Fitting an antibody to a helical surface of ribosomal protein uL29

A surface that mixes oily side chains with positive charges poses a chemical problem: a binder must cover the former without stranding the latter away from water. The site here, on large ribosomal subunit protein uL29 from Chloroflexota, set aromatic and aliphatic residues among arginines and lysines. All structures and binding effects described here were predicted by computation, not measured in a laboratory.

Target sequence: MDISEIRGLSDADLEAQLLDAKQELWKIRFDLATRQEKNYSRLPATRKRIARILTVMTERQHAAADAGSDDAAQPAPAEPQKAAS

Starting antibody Fv: VH: QVQLQQWGAGLLKPSETLSLTCAVYGGSLSKYFWSWIRQPPGKGLEWIGEIGAGGLTNYNPSLKSRVTMSVDTSKNQFSLKVSSVTAADTAVYFCARMVTPFLEDDVWGKGTTVTVSS VL: QSVLTQPPSASGTPGQRVSISCSGSSSNIRYSDVWWYQQLPGTAPKLLIFGYSKRPSGVPDRFSGSKSGTSASLAISGLRSEDEADYYCAAFALLKERYVFGTGTKVTVL

Here is the predicted structure of the unmutated complex.
């Protein structure tokens, strides 16, 4: 499913797609760890699907926050942490 | 009940290679990913990476260039090597089987203190 | 950056409720499962909460977890002296395929 198809989904459908993609990711990881899966290209493909879904969800969250000045909870500020990488 | 026992050299000089081993008792290594985690003195936990029984590895990018993990299925053991150590590698090192959506029970070793001298 | 931020400390008297926040990004918190660990001095971490709100067998029901937006929370109700420990949240960063631990919170029982 490409990004344009994902942008056409409702919020409820996006959440369902994300849940499905997360379950697929963990299943592939388990199958690769136990040698029950040999097609390593499935892992990058599932990661890309998740990234597309998260991109659209984040865009919609930002759009909702911009439209409603105080209706979205901000993450609680914490002391900044340096990147560990 | 799965249990982990870990061992390795605890005192190193700069530039040496850290080498730790973890043995799995009461269960099979072949079904899971197995992790190494470290904790510098007075600091938080840092995930180093994981290895599956087939040898598939996934390393923390901050350490990837210096880290090698291996598995020995005949001994039911997995190992960590960290090359070119410095004082920043001083920590308690844990082996663990981390929780996943398929595995709601984790297991941790007791830890091995590694000190890198100046 | 895949960092989960916690307050460095929290405290309470016996019987009180203490809450510990864990803040991250949407990809690490909002859309991910969150785990919680208790670490007593000189010991390995012990799993308290998985799947953001579920307790393993043997963990008292006074420990509870929740998640809202980009924040997760561990609550300890009926605080006891034995709860004095370090507490860490954790998540699996889906896009980076790595476990990420929180910065840690030292809980003190006054």
């Amino acid at each position: 499913m490409d990004i344009s198809e994902i942008r056409g989904l409702s919020d409820a459908d996006l959440e369902a797609q994300l849940l499905d993609a997360k379950q697929e990711l963990w299943k592939i990881r388990f199958d690769l760890a136990t040698r029950q899966e040999k097609n390593y290209s499935r892992l990058p493909a599932t990661r890309k699907r998740i990234a597309r879904i998260l991109t659209v969800m984040t865009e919609r969250q930002h759009a909702a926050a911009d439209a409603g000045s105080d209706d979205a909870a901000q993450p609680a500020p914490a002391e900044p942490q340096k990147a560990a990488s | 009940q799965v249990q982990l026992q870990q061992w390795g050299a605890g005192l190193l000089k700069p530039s040496e290679t850290l080498s730790l081993t973890c043995a799995v008792y009461g269960g099979s290594l072949s079904k899971y990913f197995w992790s190494w985690i470290r904790q510098p003195p007075g600091k938080g936990l840092e995930w180093i990476g994981e290895i599956g029984a087939g040898g598939l590895t996934n390393y923390n990018p901050s350490l990837k260039s210096r880290v090698t993990m291996s598995v020995d299925t005949s001994k039911n053991q997995f190992s960590l090597k960290v090359s070119s150590v410095t004082a920043a590698d001083t920590a308690v090192y844990f082996c663990a089987r981390m929780v996943t959506p398929f595995l709601e029970d984790d297991v941790w070793g007791k830890g091995t203190t590694v000190t890198v001298s100046s | 950056q895949s960092v989960l931020t916690q307050p460095p400390s929290a405290s309470g008297t016996p019987g009180q409720r203490v809450s510990i926040s864990c803040s991250g990004s949407s990809s690490n918190i909002r859309y991910s499962d969150v785990w919680w660990y208790q670490q007593l001095p000189g010991t390995a971490p012990k799993l308290l909460i998985f799947g953001y709100s579920k307790r393993p067998s043997g963990v008292p029901d006074r420990f509870s977890g929740s998640k809202s937006g980009t924040s997760a929370s561990l609550a300890i109700s009926g605080l006891r002296s034995e709860d004095e420990a370090d507490y860490y949240c954790a998540a699996f960063a889906l896009l980076k395929e790595r476990y990420v631990f929180g910065t840690g919170t030292k809980v003190t029982v006054l």

Antibody residues are marked VH or VL and numbered sequentially along each chain; unmarked residues belong to the target. Each variant was built on the best design so far, called the parent.

The first variant changed VL arginine 30 to lysine and VL tyrosine 99 to leucine. The arginine had rested against Gln61, and the tyrosine had grazed Trp26. Predicted affinity was lower than the parent's. The complex could not be modelled reliably, leaving the cause unclear, and both changes were dropped.

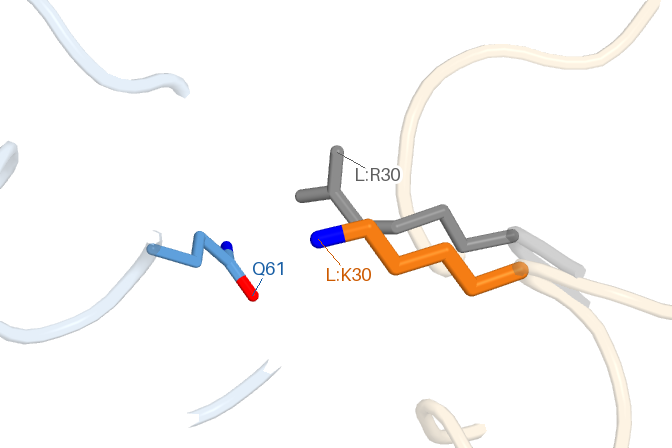
VL arginine 30 to lysine near Gln61, overlaid on the parent's pose, with the old side chain gray, the new one orange and target residues blue. In every panel, a dashed line is a polar contact in that particular model; the text goes by what most predictions agree on, which may be fewer bonds.

VH lysine 31, which lightly touched Phe30 and Thr34, was changed to glycine. In simulations, this variant bound about as favorably as the parent. The glycine formed a backbone-to-backbone hydrogen bond with Ala33, and VL Arg30 gained a hydrogen bond to Gln61, while VL Glu97 lost its packing against Arg47. Gains and losses may have cancelled, and the parent stayed.

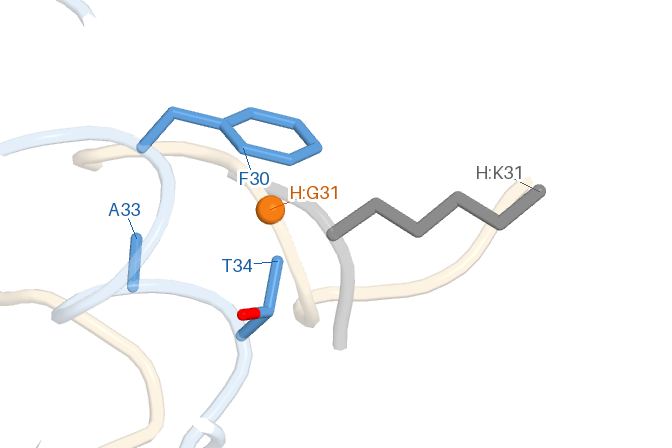
VH lysine 31 to glycine beside Phe30, Ala33 and Thr34.

Next came VH glycine 52 to alanine with VH valine 99 to isoleucine. The glycine had scarcely reached Ala33, and the valine had no lasting target contact. Computationally, this variant bound more favorably than the parent. The antibody shifted, and the new methyl group settled against Ala33, plausibly filling a small gap. The isoleucine made no stable contact, though an indirect contribution was possible. Both changes were carried forward.

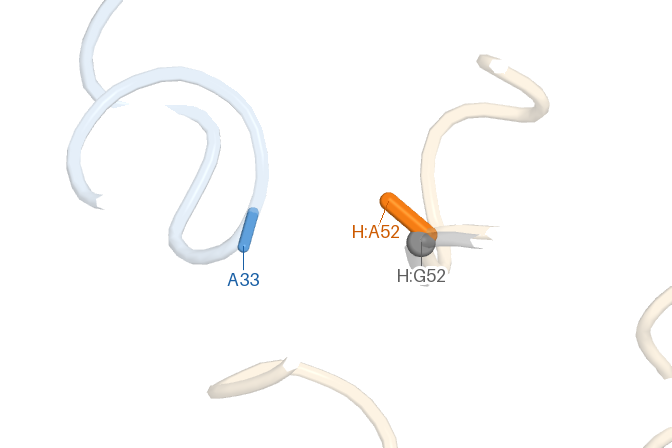
VH glycine 52 to alanine beside Ala33, with the parent overlaid on the new pose.

VH asparagine 58 to tyrosine was paired with VL tyrosine 99 to methionine. The old residues had brushed Arg29 and Trp26, respectively. The prediction was a probable impairment. In a shifted pose, the new tyrosine only skimmed Arg29 and Leu43, and the methionine held no steady contact, so the added ring apparently offered little in return for the one removed. Neither change was kept.

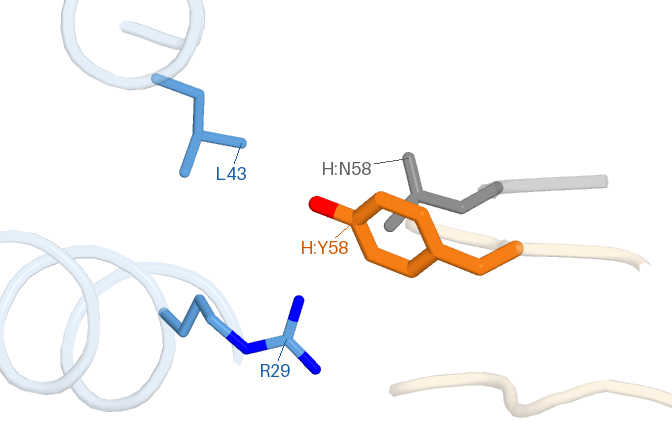
VH asparagine 58 to tyrosine near Arg29 and Leu43.

Another variant changed VH proline 101 to leucine and VL phenylalanine 92 to aspartate. Both original residues had pressed against Trp26, and the phenylalanine also against Arg29. Next to the parent, it was predicted to bind far worse and was discarded. No dependable structure emerged, but putting a charge and a more flexible loop beside the tryptophan could have disrupted its nonpolar surroundings.

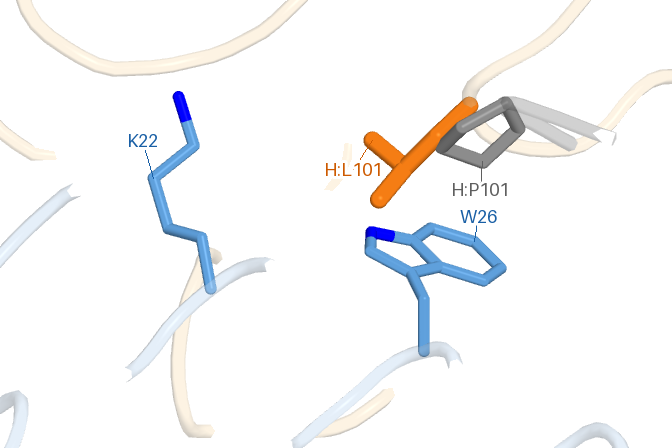
VH proline 101 to leucine near Lys22 and Trp26, overlaid on the parent's pose.

VH glutamate 50 to alanine came with VH phenylalanine 102 to tryptophan. The glutamate had formed a salt bridge with Arg29, and the phenylalanine had lain against Trp26 and Phe30. The modelled interaction suffered greatly, and the parent remained. With no trustworthy pose, the lost charge pair and crowding by the larger ring were both possible causes.

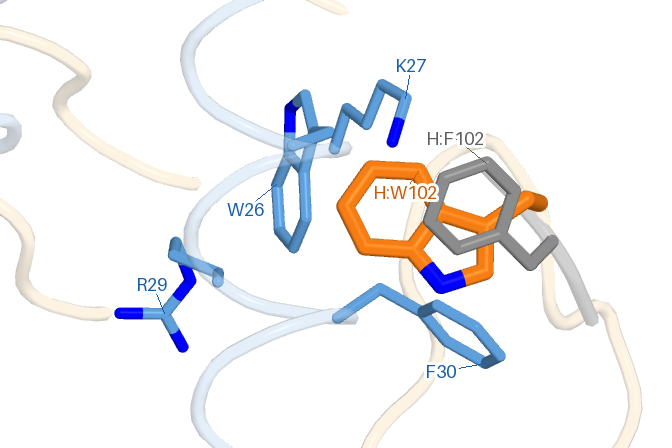
VH phenylalanine 102 to tryptophan near Trp26, Lys27, Arg29 and Phe30, overlaid on the parent's pose.

VH phenylalanine 33, which leaned on Arg29 and Ala33, was changed to glutamine. Computed affinity seemed about the same as the parent's. The pose adjusted, and the glutamine kept only the Ala33 contact, suggesting that an aromatic ring was dispensable here. The change was not adopted.

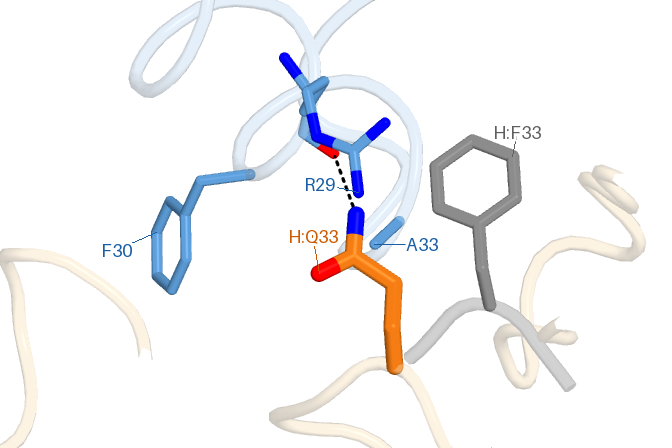
VH phenylalanine 33 to glutamine beside Arg29, Phe30 and Ala33.

VH threonine 100, which sat against Trp26, was changed to phenylalanine. The simulated complex was less favorable than the parent's. The new ring reached Trp26 and Phe30, but the antibody moved, VH Phe102 lost those same partners, and VL Glu97 lost its salt bridge to Arg29. One ring apparently displaced another, which shows why a new contact must be weighed against its effects on neighbors. The threonine stayed.

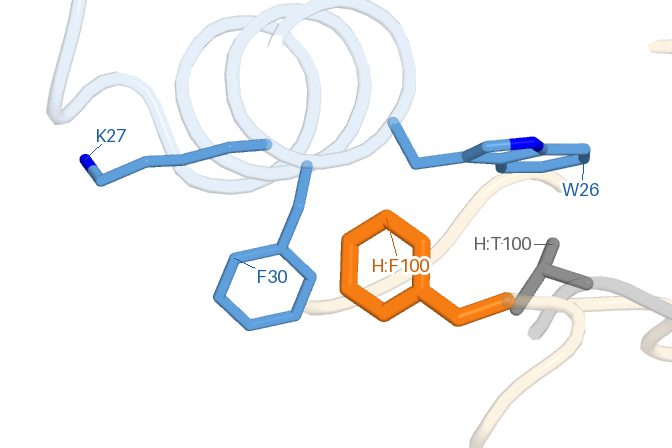
VH threonine 100 to phenylalanine beside Trp26, Lys27 and Phe30.

VL phenylalanine 92 to aspartate was then combined with VL glutamate 97 to phenylalanine. The original ring had covered Trp26 and Arg29, while the glutamate had touched Leu25 and formed salt bridges with Arg29 and Arg47. Computationally, the variant bound unfavorably compared with the parent and was set aside. The aspartate found no steady partner, and the new phenylalanine met Arg29, Leu43 and Arg47 but could not balance the arginines' charge. VH contacts rearranged as the pose shifted, so the cause could not be localized.

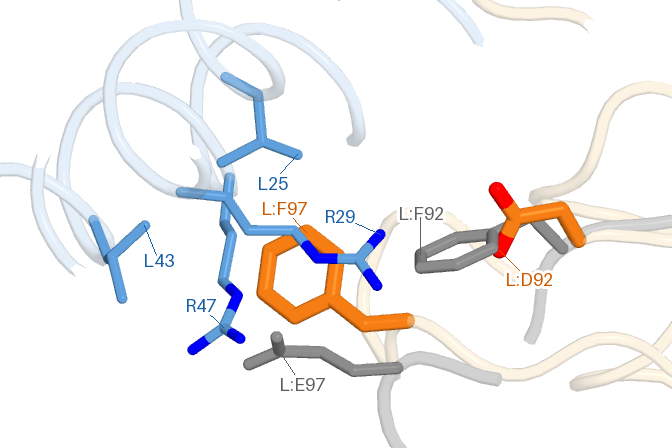
VL glutamate 97 to phenylalanine and VL phenylalanine 92 to aspartate near Leu25, Arg29, Leu43 and Arg47, with the parent overlaid on the new pose.

VH proline 101 and VL leucine 94 were both changed to valine. The proline had contacted Trp26, and the leucine Lys22 and Ile50. Modelling indicated a probable impairment, and neither change was kept. In the shifted complex, VH Val101 still met Trp26, while VL Val94 kept Lys22 but exchanged Ile50 for Leu25. Losing the proline's rigidity or the leucine's reach might have been responsible.

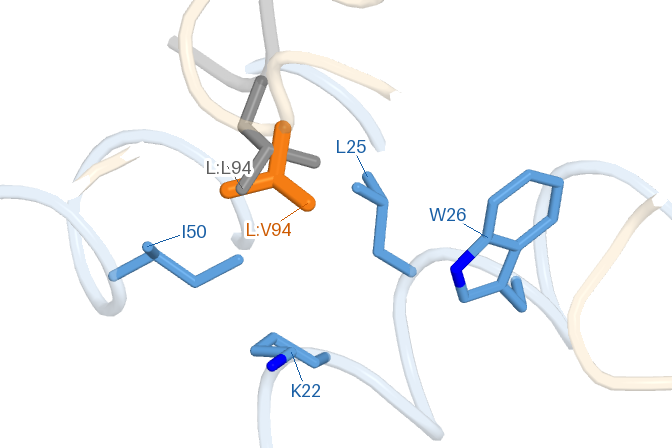
VL leucine 94 to valine among Lys22, Leu25, Trp26 and Ile50.

VH leucine 56 to valine accompanied VL arginine 55 to serine. The leucine had rested on Leu32, and the arginine had no persistent target contact. This variant and the parent were predicted to bind about equally well. The valine only brushed Tyr40, the serine made no stable contact, and the shifted pose lacked the bridge from VL Glu97 to Arg29. Neither that bridge nor the Leu32 contact seemed essential. The parent was retained.

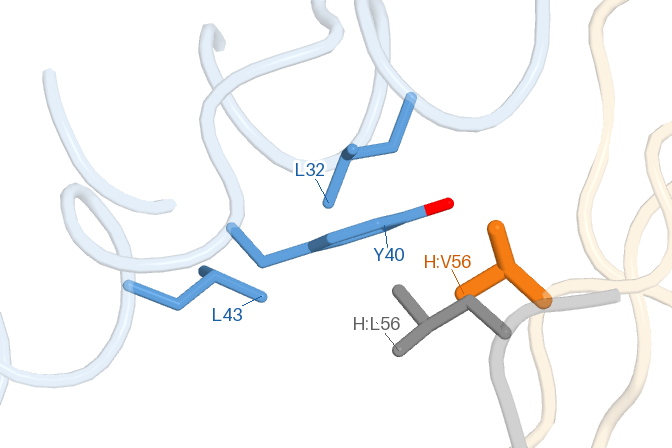
VH leucine 56 to valine near Leu32, Tyr40 and Leu43.

VL phenylalanine 92, the ring against Trp26 and Arg29, was next changed to aspartate on its own. The predicted interaction suffered severely, and the change was rejected. The aspartate hardly reached Trp26, the antibody moved, and VL Glu97 lost its bridge to Arg29. Despite the nearby arginine, this position apparently needed nonpolar surface more than negative charge. The milder loss when VL Glu97 was also replaced hinted that two neighboring acids added to the cost.

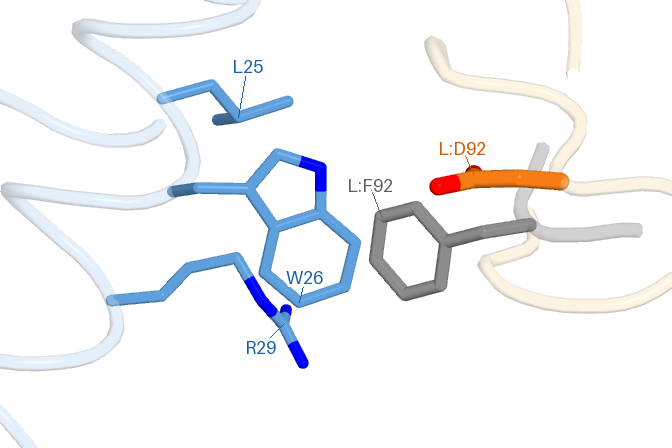
VL phenylalanine 92 to aspartate beside Leu25, Trp26 and Arg29.

VH lysine 31 to glycine returned alongside VL leucine 95 to valine. The lysine had grazed Phe30, Ala33 and Thr34, and the leucine had lain against Ile50, Ala51 and Leu54. Predicted affinity was higher than the parent's. In a shifted pose, the glycine again bonded to the Ala33 backbone, while the valine gave up Leu54, kept the other two contacts and gained a backbone hydrogen bond to Arg47. Since the glycine alone had been neutral in an earlier parent, the gain probably involved the shorter valine letting its loop settle closer. Both changes entered the parent.

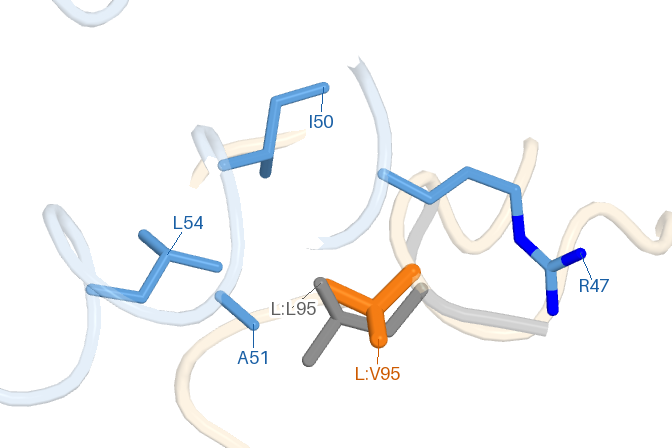
VL leucine 95 to valine beside Arg47, Ile50, Ala51 and Leu54.

VH glycine 54 to leucine was joined by VL phenylalanine 92 to methionine. The glycine had just reached Arg35, and the phenylalanine had spanned Trp26 and Arg29. In simulations, the variant bound far less favorably than the parent and was dropped. The leucine met Arg35, but the methionine held only Trp26. As the pose moved, VH Ala53 lost its backbone hydrogen bond to Arg35, and VL Leu94 left Leu25 and Ile50. Losing either the ring or the glycine's backbone freedom could have explained this.

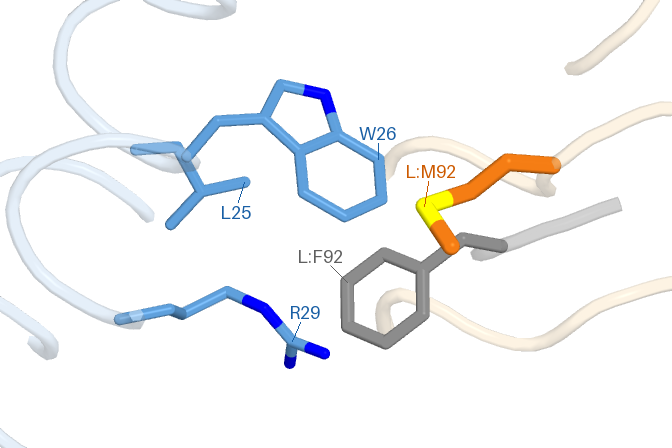
VL phenylalanine 92 to methionine beside Leu25, Trp26 and Arg29.

VH glycine 31 to phenylalanine was tested with VL tyrosine 31 to asparagine. The glycine had bonded to Ala33, while the tyrosine had touched Leu18, Leu54 and Pro77 and made a backbone hydrogen bond to Lys22. Computed binding compared unfavorably with that of the parent, which stayed. In the shifted pose, the phenylalanine met Thr34 without the Ala33 bond, and the asparagine kept all the tyrosine's partners except Pro77. The missing bond or thinner coverage of the leucines may have mattered.

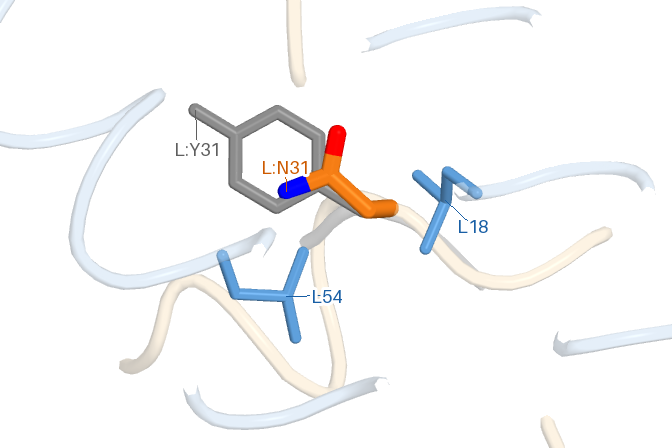
VL tyrosine 31 to asparagine near Leu18 and Leu54, with the parent overlaid on the new pose.

VH glycine 31, with its backbone bond to Ala33, was then changed to methionine. The prediction was a probable wash, so glycine remained. The pose shifted and the bond disappeared, leaving the methionine to brush Phe30, Ala33 and Thr34 much as lysine had. That hydrogen bond therefore seemed to contribute little by itself.

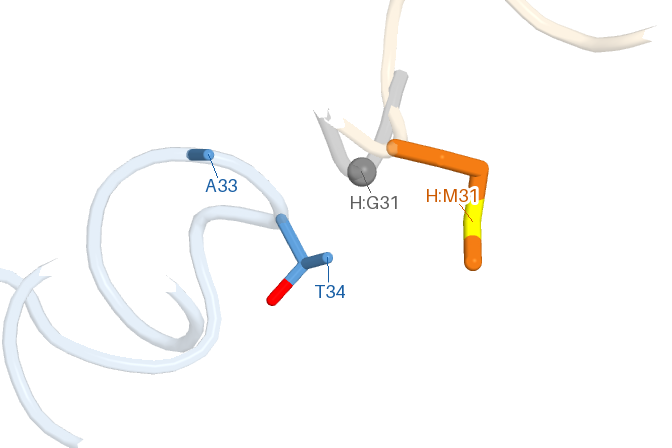
VH glycine 31 to methionine beside Ala33 and Thr34.

VH alanine 53, which made a backbone hydrogen bond to Arg35 in a target loop, was changed to leucine. Next to the parent, this variant was predicted to bind better. The leucine lay against Arg35 in place of that bond, while VH Phe33 lost contact with Ala33 and VH Leu56 with Tyr40. Arginine has a hydrocarbon stem beneath its charged tip, and covering it plausibly outweighed these losses. The variant became the parent.

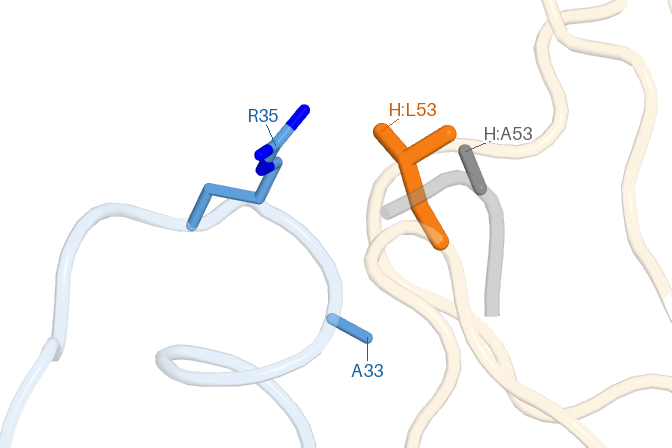
VH alanine 53 to leucine beside Ala33 and Arg35.

VH glycine 31, still bonded to the Ala33 backbone, was changed to leucine. The computed interaction suffered greatly, and glycine was retained. The leucine pressed on Phe30 and Thr34 without that bond, and VH Phe33 regained Ala33. These contacts did not explain so large a loss, but a branched side chain may have fitted poorly where flexible lysine and methionine could bend away.

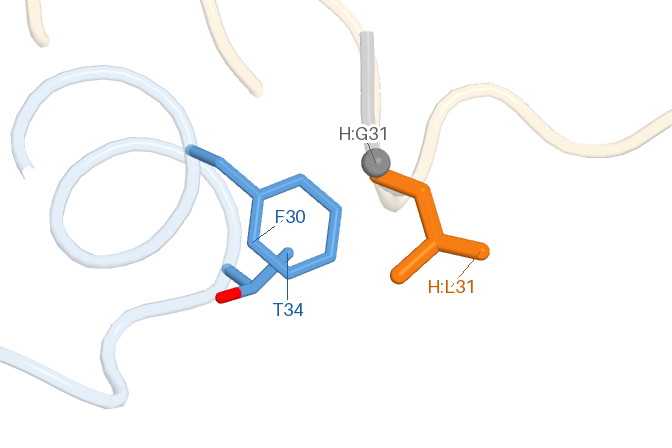
VH glycine 31 to leucine near Phe30 and Thr34, with the parent overlaid on the new pose.

The best design overall thus carried VH Gly31, VH Ala52, VH Leu53, VH Ile99 and VL Val95. It was predicted to bind far better than the starting antibody, with moderate confidence in the modelled interface.

Final sequence: VH: QVQLQQWGAGLLKPSETLSLTCAVYGGSLSGYFWSWIRQPPGKGLEWIGEIALGGLTNYNPSLKSRVTMSVDTSKNQFSLKVSSVTAADTAVYFCARMITPFLEDDVWGKGTTVTVSS VL: QSVLTQPPSASGTPGQRVSISCSGSSSNIRYSDVWWYQQLPGTAPKLLIFGYSKRPSGVPDRFSGSKSGTSASLAISGLRSEDEADYYCAAFALVKERYVFGTGTKVTVL

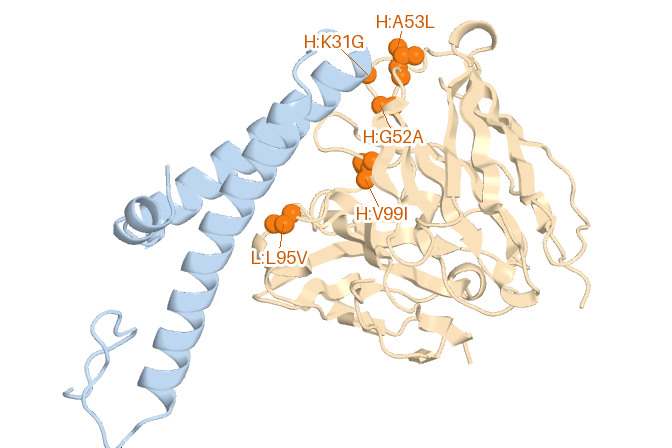
The final complex, with the target pale blue, the antibody pale orange and side chains that differ from the start as orange spheres.

For this target, the predictions favored a nonpolar enclosure around Trp26, built from VL Phe92, VH Thr100, VH Pro101 and VH Phe102. Aspartate at VL 92 and an extra ring at VH 100 were each unfavorable alone, and both variants lacking the proline fared worse, though each had a second change. The favored design also paired VH Glu50 with Arg29 and VL Glu97 with Arg29 and Arg47, although neither acid was tested separately. VL Tyr31 and VL Leu94 covered nonpolar patches on the helices.

Around that center, the predictions favored carefully sized aliphatic residues: leucine at VH 53 against Arg35 and, each as part of a paired change, alanine at VH 52 against Ala33 and valine at VL 95 against Ile50 and Ala51. VH 33 and VH 56 tolerated the substitutions tried. At VH 31, the predictions favored glycine or a flexible, unbranched side chain, and argued against leucine and possibly an aromatic ring.